# Designing a minibinder against a cyanobacterial response regulator

A tyrosine, sharing a helix with several leucines, marked the binding site on the target, a response regulator receiver protein from Cyanophyceae. A neighbouring loop offered backbone hydrogen bonds, and acidic residues bordered the patch.

Target sequence: MDTLQQSVHSEPTYMVTKGIGCLKKTPLILAVDDDEDNLLLLTYTLEPLNCSVITAVDGQTALNKARSEQPDLILLDIMLYPIDGIQIVSELKQDPNTKDIPVVAVTALARSDDRERILTAGCNDYISKPYMLDEMEAIIRRYLC

Starting design, a 92-residue minibinder: MSKLLKIAKALANDPSFRSILRELIKEGKLRIIVNPDPELKEDGEPNVVLGLNKKTKKLEAFEVKASELKPDGTFVDENGDEYPSMQIKEPQ

Modelled complex:
């Protein structure tokens, strides 16, 4: 009966590595978009910012990865399927394990009531498509620096 | 070939293009629009995009018309191949 052996070996995480050396940790961004082309382009554009990117093409995968990978920021396209993005944000913010992860909505929505819904659901910020690359950089730096 | 297209081609072919591009944006010499709006307005010069080749992971430079962009800003070339794209503009 050896089930405890593997759990005992898994966790020096509290130790010293957080404060020692002050090495810059590469921020981890979870990008959520059902269009793989958008995800590919976003991954390509974020590499010069020294960000690591993981991707999800649907809401369930996004929730699973947010919990398991603990990204430093979530970029979420909320208009791909009606209401799915808002529900994803609500679930992220209700879960104690993910509620503190900043969520930035990436949206084609221009209407003010859509922006109000996004922020009311718990998104920390939003950026409209099409966007300037320096706007995306600025938002990322705001939540990761 | 337009000045902007020449710049785009040089950037696409430079192995350190991303660092160079970032500095040009930071210096206010270029503006980059991700997922460009298909309702581009022509001012007498072609619109220039960098399309990401999904197979090679490299950028290619194109001059584009609005009809060659999908609503999500993906560029579609004459062969029907689709590229996620960024539009390059000079500062206003």
């Amino acid at each position: 009966m050896d089930t405890l052996q593997q759990s005992v070996h898994s966790e020096p995480t509290y130790m010293v590595t957080k404060g020692i050396g002050c090495l810059k940790k590469t921020p981890l961004i979870l990008a959520v978009d059902d269009d793989e082309d958008n995800l590919l382009l976003l991954t390509y554009t974020l590499e010069p910012l020294n960000c690591s990117v993981i991707t999800a093409v649907d809401g369930q995968t996004a929730l699973n990865k947010a919990r398991s990978e603990q990204p430093d920021l979530i970029l979420l396209d909320i208009m791909l399927y009606p209401i799915d993005g808002i529900q994803i944000v609500s679930e992220l913010k209700q879960d104690p394990n993910t509620k503190d992860i900043p969520v930035v909505a990436v949206t084609a929505l221009a209407r003010s009531d859509d922006r109000e819904r996004i922020l009311t659901a718990g998104c920390n910020d939003y950026i409209s498509k099409p966007y300037m690359l320096d706007e995306m950089e600025a938002i990322i730096r705001r939540y990761l620096c | 070939m337009s000045k902007l297209l020449k710049i785009a081609k040089a950037l696409a072919n430079d192995p350190s293009f991303r660092s160079i591009l970032r500095e040009l944006i930071k210096e206010g010499k270029l503006r980059i629009i991700v997922n460009p709006d298909p309702e581009l307005k022509e001012d007498g010069e072609p619109n220039v995009v960098l399309g990401l080749n999904k197979k090679t992971k490299k950028l290619e430079a194109f001059e584009v018309k609005a009809s060659e962009l999908k609503p999500d800003g993906t560029f579609v070339d004459e062969n029907g191949d689709e590229y996620p794209s960024m539009q390059i503009k000079e500062p206003q």

All structures and binding effects here were estimated by computation and would need confirming by experiment.

That tyrosine, target Tyr44, initially touched binder Arg18, Leu52 and Leu59. In the binder's first strand, Ile32 and Val34 made backbone hydrogen bonds with target Leu133 and Tyr131, respectively. Each mutant carried substitutions in the binder and was compared with the baseline, the best design up to that point.

## Mutant 1

R18F, K54W and M86I made the modelled interaction much weaker. Binder Arg18 and Lys54 had formed salt bridges with target Glu47 and Asp37, and binder Met86 had rested on target Leu41 and Thr45. Flexible side chains gave way to rings or a branched one, but no reliable pose emerged to show which mattered.

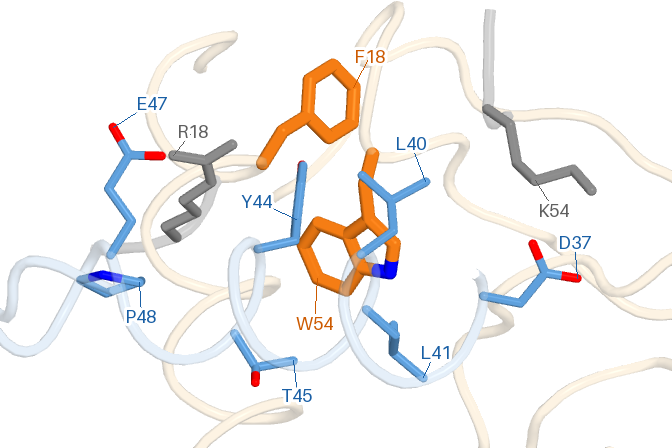
R18F and K54W laid onto the baseline pose near target Asp37, Tyr44 and Glu47, with old side chains gray, new ones orange and target residues blue. Throughout, dashed lines are the polar contacts of just the one model drawn; the description keeps to bonds found in a majority of the models.

## Mutant 2

With I33M, V34W and L59W, the modelled interface deteriorated. Binder Met33 kept the isoleucine's contacts. Binder Trp34 left target Leu133 but reached Asn38, Leu42, Thr45 and Lys129, and binder Trp59 hydrogen-bonded to target Tyr44. Meanwhile binder Leu52 lost target Leu41, so the large rings may have gained their contacts at the expense of existing packing.

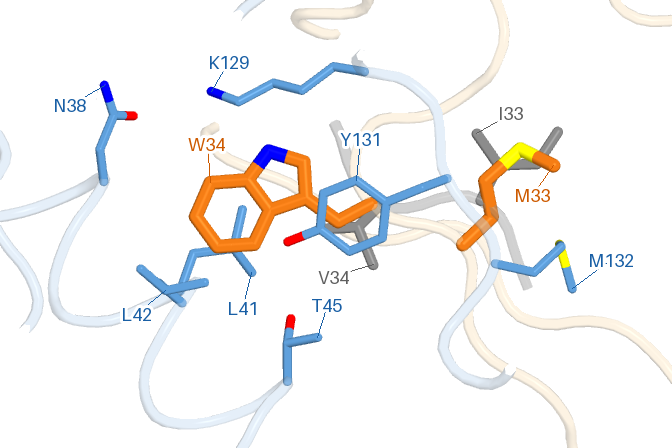
V34W and I33M beside target Asn38, Leu41, Tyr131 and Met132.

## Mutant 3

R22N, K54M and K57A were predicted to be very damaging. Binder Arg22 had hydrogen-bonded to the backbone of target Pro48, and both lysines had lain against target Leu40. The mutant shed considerable positive charge facing an acidic site, but it could not be placed with confidence, leaving the cause open.

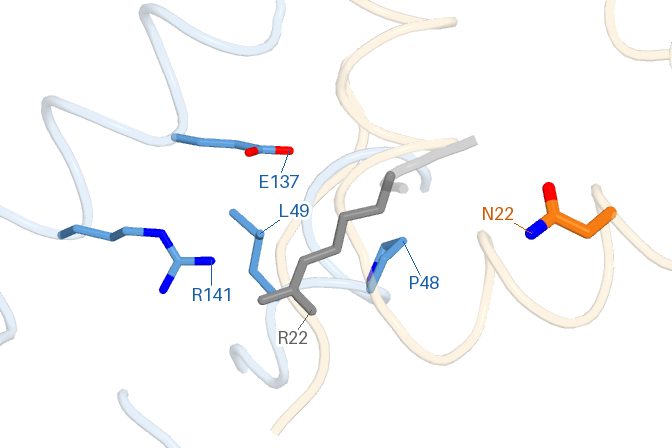
R22N on the baseline pose, with target Pro48, Leu49, Glu137 and Arg141.

## Mutant 4

Together, R31K, N35A and K54M were expected to hurt. Binder Lys31 still touched target Met132, whereas binder Met54 retained only its packing against target Asp37. Binder Ala35 met target Lys129 and Pro130, but its methyl group could not reproduce the asparagine's hydrogen bond to target Asn38, a possible contributor to the decline.

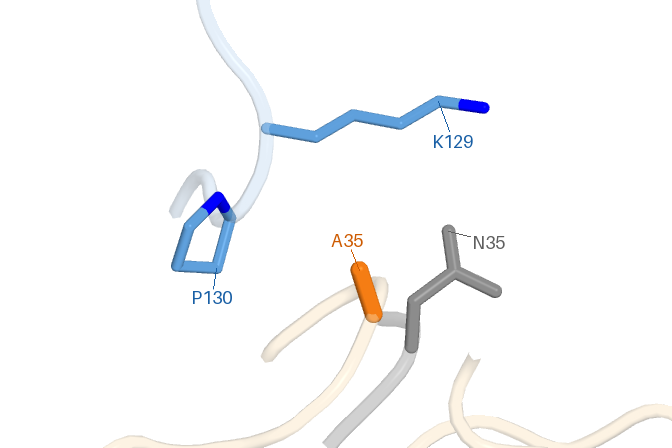
N35A near target Lys129 and Pro130, with the old binder laid onto the new pose.

## Mutant 5

After I25K, K54M and L59W, the modelled interface deteriorated sharply. Binder Ile25 had touched target Asp134, while the other replaced residues had faced target Asp37, Leu40 and Tyr44. A lysine near an aspartate might have seemed attractive, but the prediction gave no dependable arrangement in which to look for that pairing.

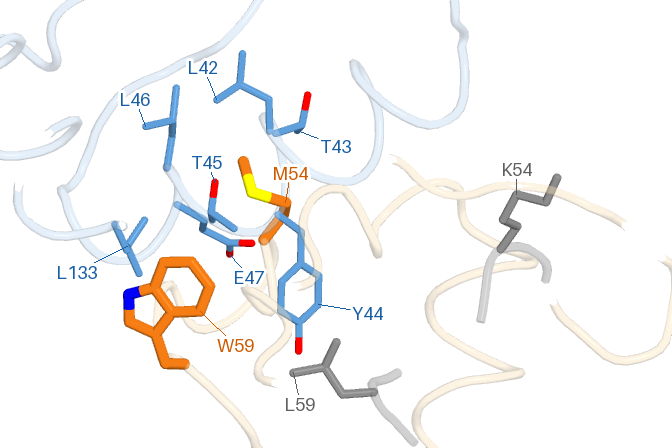
L59W and K54M on the baseline pose, with target Tyr44, Thr45 and Glu47.

## Mutant 6

N35S, L52A and S85R left the modelled interaction far weaker, with no trustworthy pose. Binder Leu52 had spanned target Leu40, Leu41 and Tyr44, a surface alanine was probably too small to cover. Shortening binder Asn35, the partner of target Asn38, or putting arginine near target Leu41 could also have contributed.

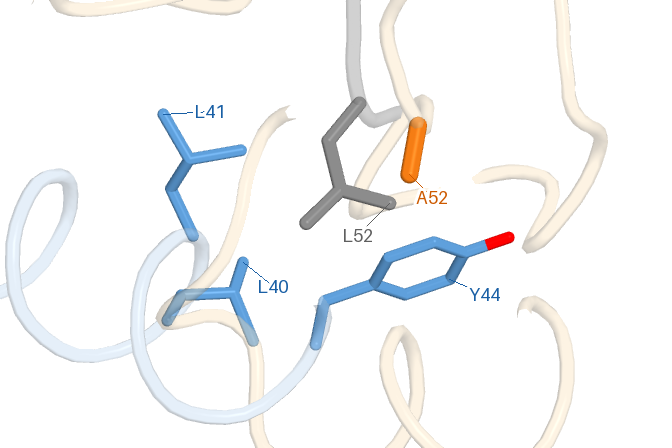
L52A on the baseline pose, facing target Leu40, Leu41 and Tyr44.

## Mutant 7

With I32V and I33L, the modelled interface improved, and this mutant replaced the starting design as the baseline. Binder Val32 preserved both the backbone hydrogen bond and the packing with target Leu133. Binder Leu33 kept target Pro130 and Met132 and added Tyr131. Leucine branches farther from the backbone than isoleucine and may have fitted this loop better, although neither substitution was tested alone. Elsewhere, binder Leu21 reached target Pro48, and binder Met86 shifted from target Leu41 to Tyr44.

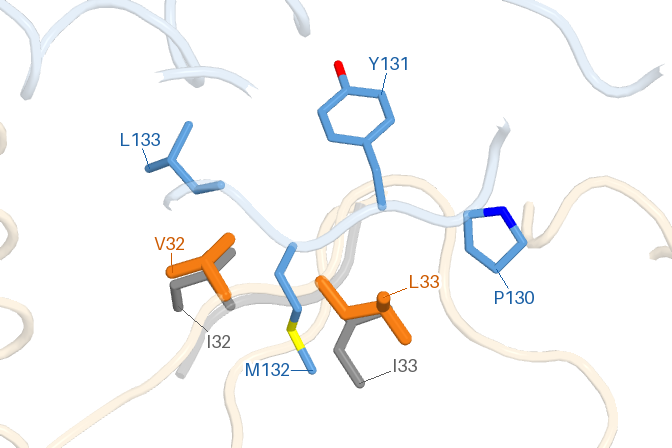
I33L and I32V along target Pro130 to Leu133, with the old binder laid onto the new pose.

## Mutant 8

F17Y and K58M were expected to hurt badly. Binder Phe17 had leaned on target Pro48, while binder Lys58 had only grazed target Tyr44. The added hydroxyl might have been awkward in nonpolar surroundings, but the complex was too uncertain to confirm that.

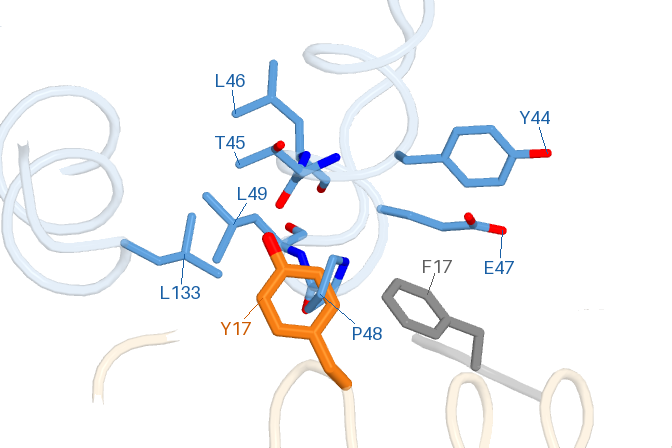
F17Y on the baseline pose, with target Tyr44, Pro48 and Leu49.

## Mutant 9

Combining R22K, L52Y and L59H greatly weakened the modelled interaction. Binder Arg22 had engaged target Pro48, and both replaced leucines had touched target Tyr44. Rings bearing polar groups perhaps suited that greasy patch poorly, though no reliable pose supported this reading.

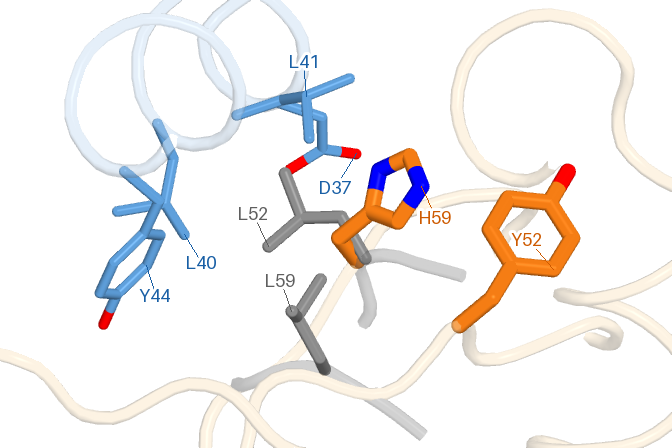
L52Y and L59H with target Asp37, Leu40, Leu41 and Tyr44.

## Mutant 10

L52Y, L59G and M86A were predicted to be severely damaging, and the binder's placement became uncertain. All three original side chains had contacted target Tyr44 in the baseline. Glycine and alanine plausibly stripped away its nonpolar cover, and glycine may also have loosened the binder's third strand.

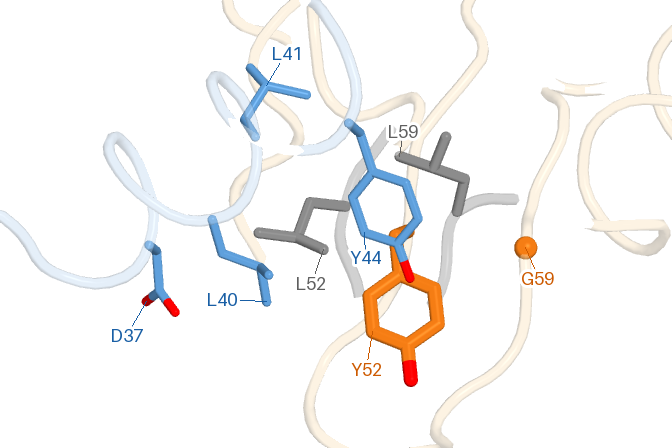
L52Y and L59G on the baseline pose, opposite target Leu40, Leu41 and Tyr44.

## Mutant 11

Under L33T, V34A and L59F, the modelled interface deteriorated greatly. Binder Thr33 held target Pro130 but lost Tyr131 and Met132. Binder Ala34 kept its backbone bond and packing with target Tyr131, and binder Phe59 added target Leu41 to its contact with Tyr44. Smaller side chains on the first strand probably cost more than any gains elsewhere returned.

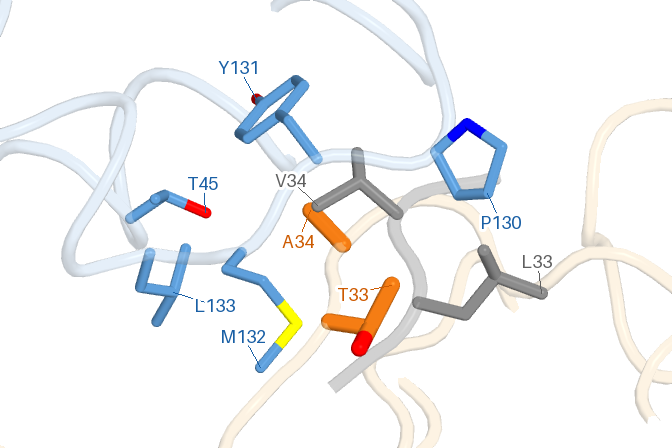
L33T and V34A beside target Pro130, Tyr131, Met132 and Leu133.

## Mutant 12

R18M, L30I and L59F made the modelled interaction stronger and were carried into the baseline. Binder Arg18 had touched target Glu47, whereas the uncharged methionine settled against target Thr45 and Pro48. Binder Phe59 again bridged target Leu41 and Tyr44, and binder position 30 had no lasting contact before or after. Binder Arg22 also gained a salt bridge with target Glu137.

Better nonpolar coverage of the helix was a plausible explanation. Since mutant 11 shared L59F, its decline more likely came from its first-strand substitutions.

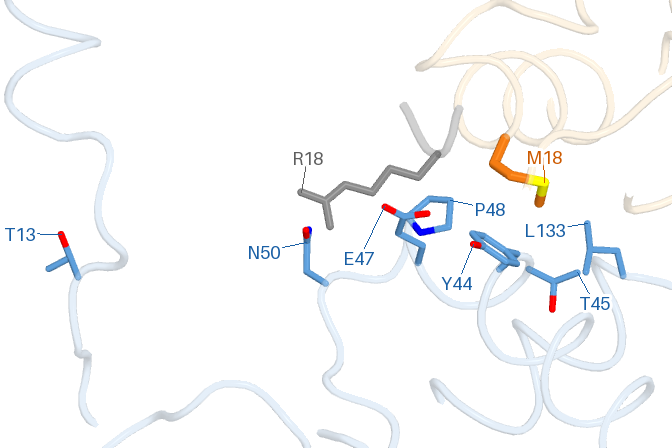
R18M with target Tyr44, Thr45, Glu47 and Pro48.

## Mutant 13

L33F, P36T and M86I were predicted to be damaging. Binder Phe33 touched only target Met132, giving up Pro130 and Tyr131, which suggested that a flat ring followed the loop less well than leucine. Binder Ile86 kept target Leu41 but lost Thr45, and binder position 36 remained marginal.

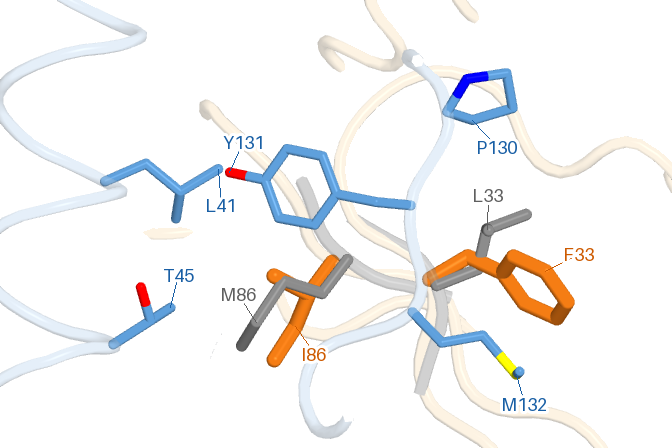
L33F and M86I with target Leu41, Thr45 and Pro130 to Met132.

## Mutant 14

With D37F, L52S and K54R, the modelled interaction got much weaker. Binder Phe37 touched target Pro130 as the aspartate had, and binder Arg54 maintained the salt bridge to target Asp37. Binder Ser52, however, merely brushed target Leu40, where leucine had covered both Leu40 and Tyr44. That lost packing seemed the likeliest cause, although binder Asn35 also lost its hydrogen bond to target Asn38.

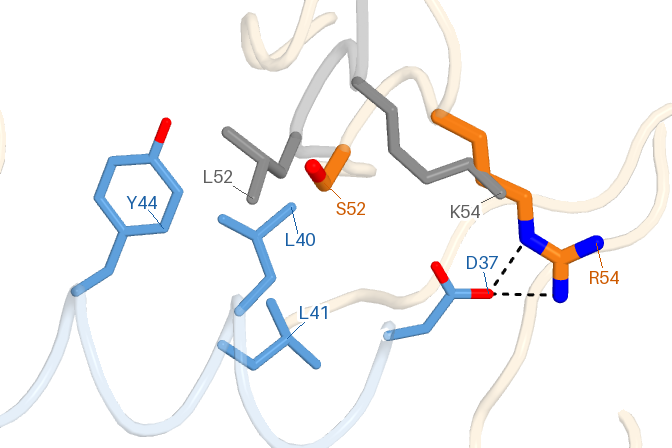
L52S and K54R facing target Asp37, Leu40, Leu41 and Tyr44.

## Mutant 15

V32G, E42P and N47V were expected to hurt. Binder Gly32 retained the backbone hydrogen bond to target Leu133 but had no side chain to press against it, suggesting that the packing mattered too. Binder positions 42 and 47 made no consistent contact with the target, though they could have affected the fold.

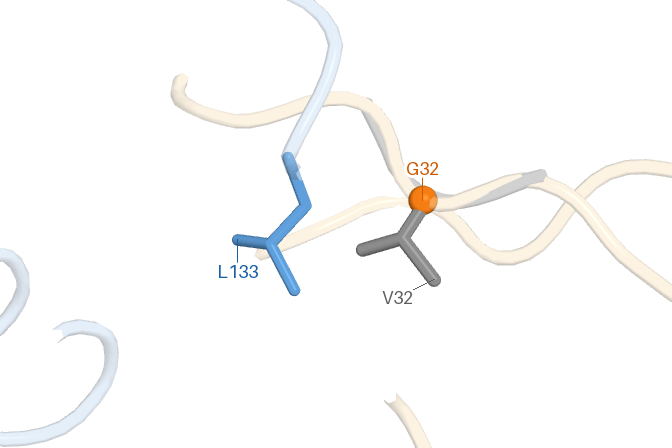
V32G next to target Leu133.

## Mutant 16

V34D and L52A caused the modelled interface to deteriorate severely, leaving no credible pose. Binder Val34 had nestled against target Tyr131 and Leu133, and binder Leu52 against target Leu40 and Tyr44. Burying a carboxylate is costly and alanine has little reach, so both nonpolar patches may have suffered.

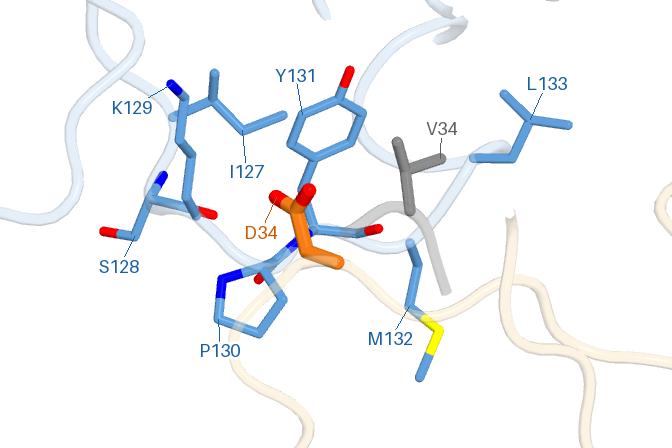
V34D on the baseline pose, alongside target Lys129 to Leu133.

## Mutant 17

G44E, K54V and S85A were predicted to be advantageous and joined the baseline. Binder Val54 gave up the salt bridge with target Asp37 but packed against both that residue and target Leu40. Binder Glu44 had no stable target contact, and binder Ala85, like the serine, only skimmed target Leu41. Elsewhere, binder Met18 gained target Tyr44, and binder Glu82 no longer sat near the like-charged target Asp37.

The salt bridge thus appeared dispensable. Compact packing and less repulsion may have compensated, but no substitution could be credited alone.

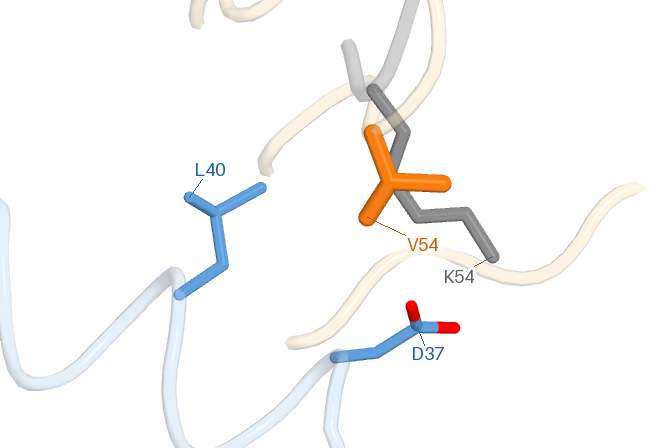
K54V beside target Asp37 and Leu40.

## Mutant 18

Following I25V, D37E and D72T, the modelled interaction was far weaker. Binder Ile25 had rested on target Leu133 and Asp134, which valine may have struggled to reach. The binder's Asp37 had scarcely met target Pro130, and replacing its Asp72 removed a like charge near target Asp35. With no dependable new pose, the contacts did not explain so large a drop.

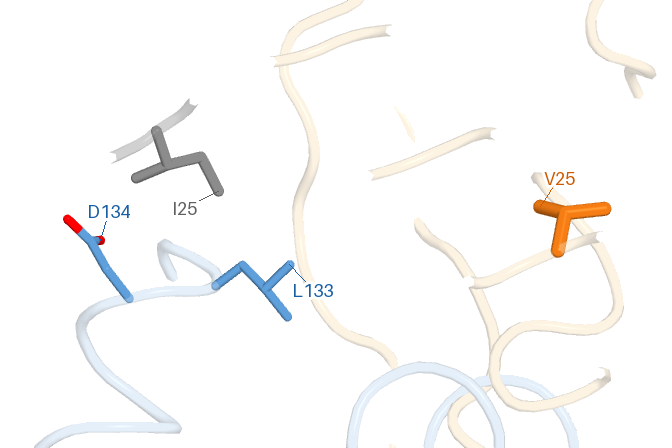
I25V on the baseline pose, near target Leu133 and Asp134.

## Mutant 19

P36V and K57F were expected to hurt considerably, and the complex could not be modelled with confidence. Binder Pro36 and Lys57 had made only glancing contact with target Pro130 and Tyr44, respectively, which offered little explanation. The proline may have helped shape the loop after the first strand.

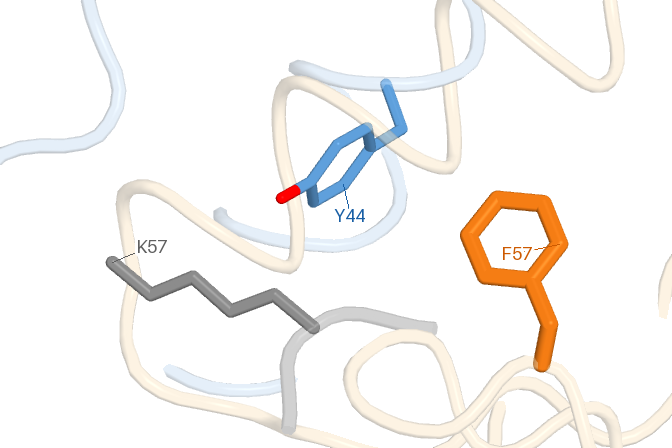
K57F on the baseline pose, near target Tyr44.

## The resulting design

Mutant 17 was the best overall, carrying R18M, L30I, I32V, I33L, G44E, K54V, L59F and S85A. Its interface was predicted with confidence, and its modelled interaction was far stronger than that of the starting design.

Final sequence: MSKLLKIAKALANDPSFMSILRELIKEGKIRVLVNPDPELKEDEEPNVVLGLNVKTKKFEAFEVKASELKPDGTFVDENGDEYPAMQIKEPQ

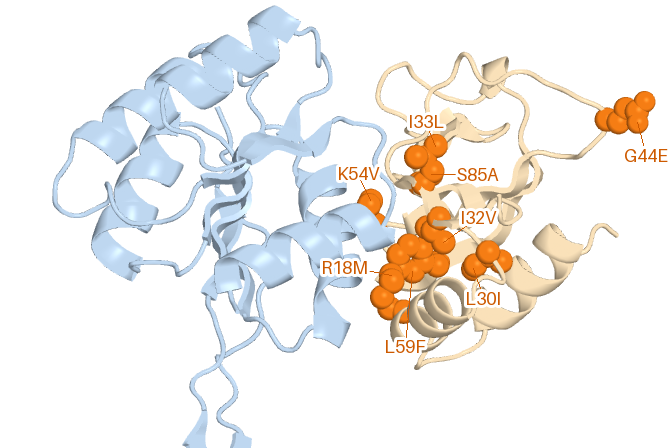
The whole final complex, with the target pale blue, the binder pale orange and side chains that differ from the start as orange spheres.

## What the predictions favored

Along target Pro130 to Leu133, the predictions favored a strand that paired with the backbone and carried medium-sized aliphatic side chains: binder Val32, Leu33 and Val34. Binder Asn35 followed with a hydrogen bond to target Asn38.

Over target Leu40, Leu41 and Tyr44, they favored nonpolar cover from binder Met18, Leu52, Val54, Phe59 and Met86. Binder Ile25 covered target Leu133 and Asp134, while the long side chain of binder Arg22 lay across target Pro48 and Leu49 and paired with Glu137. The original salt bridges to target Asp37 and Glu47 were not required.

Because substitutions always came in groups, the cautions were inferences. Every mutant that replaced binder Leu52, whether with alanine, serine or tyrosine, fared far worse. The predictions also argued against glycine at binder position 32; threonine, methionine or phenylalanine at 33; alanine, aspartate or tryptophan at 34; and glycine, histidine or tryptophan at 59. At these positions they favored nonpolar side chains sized to fit the target surface.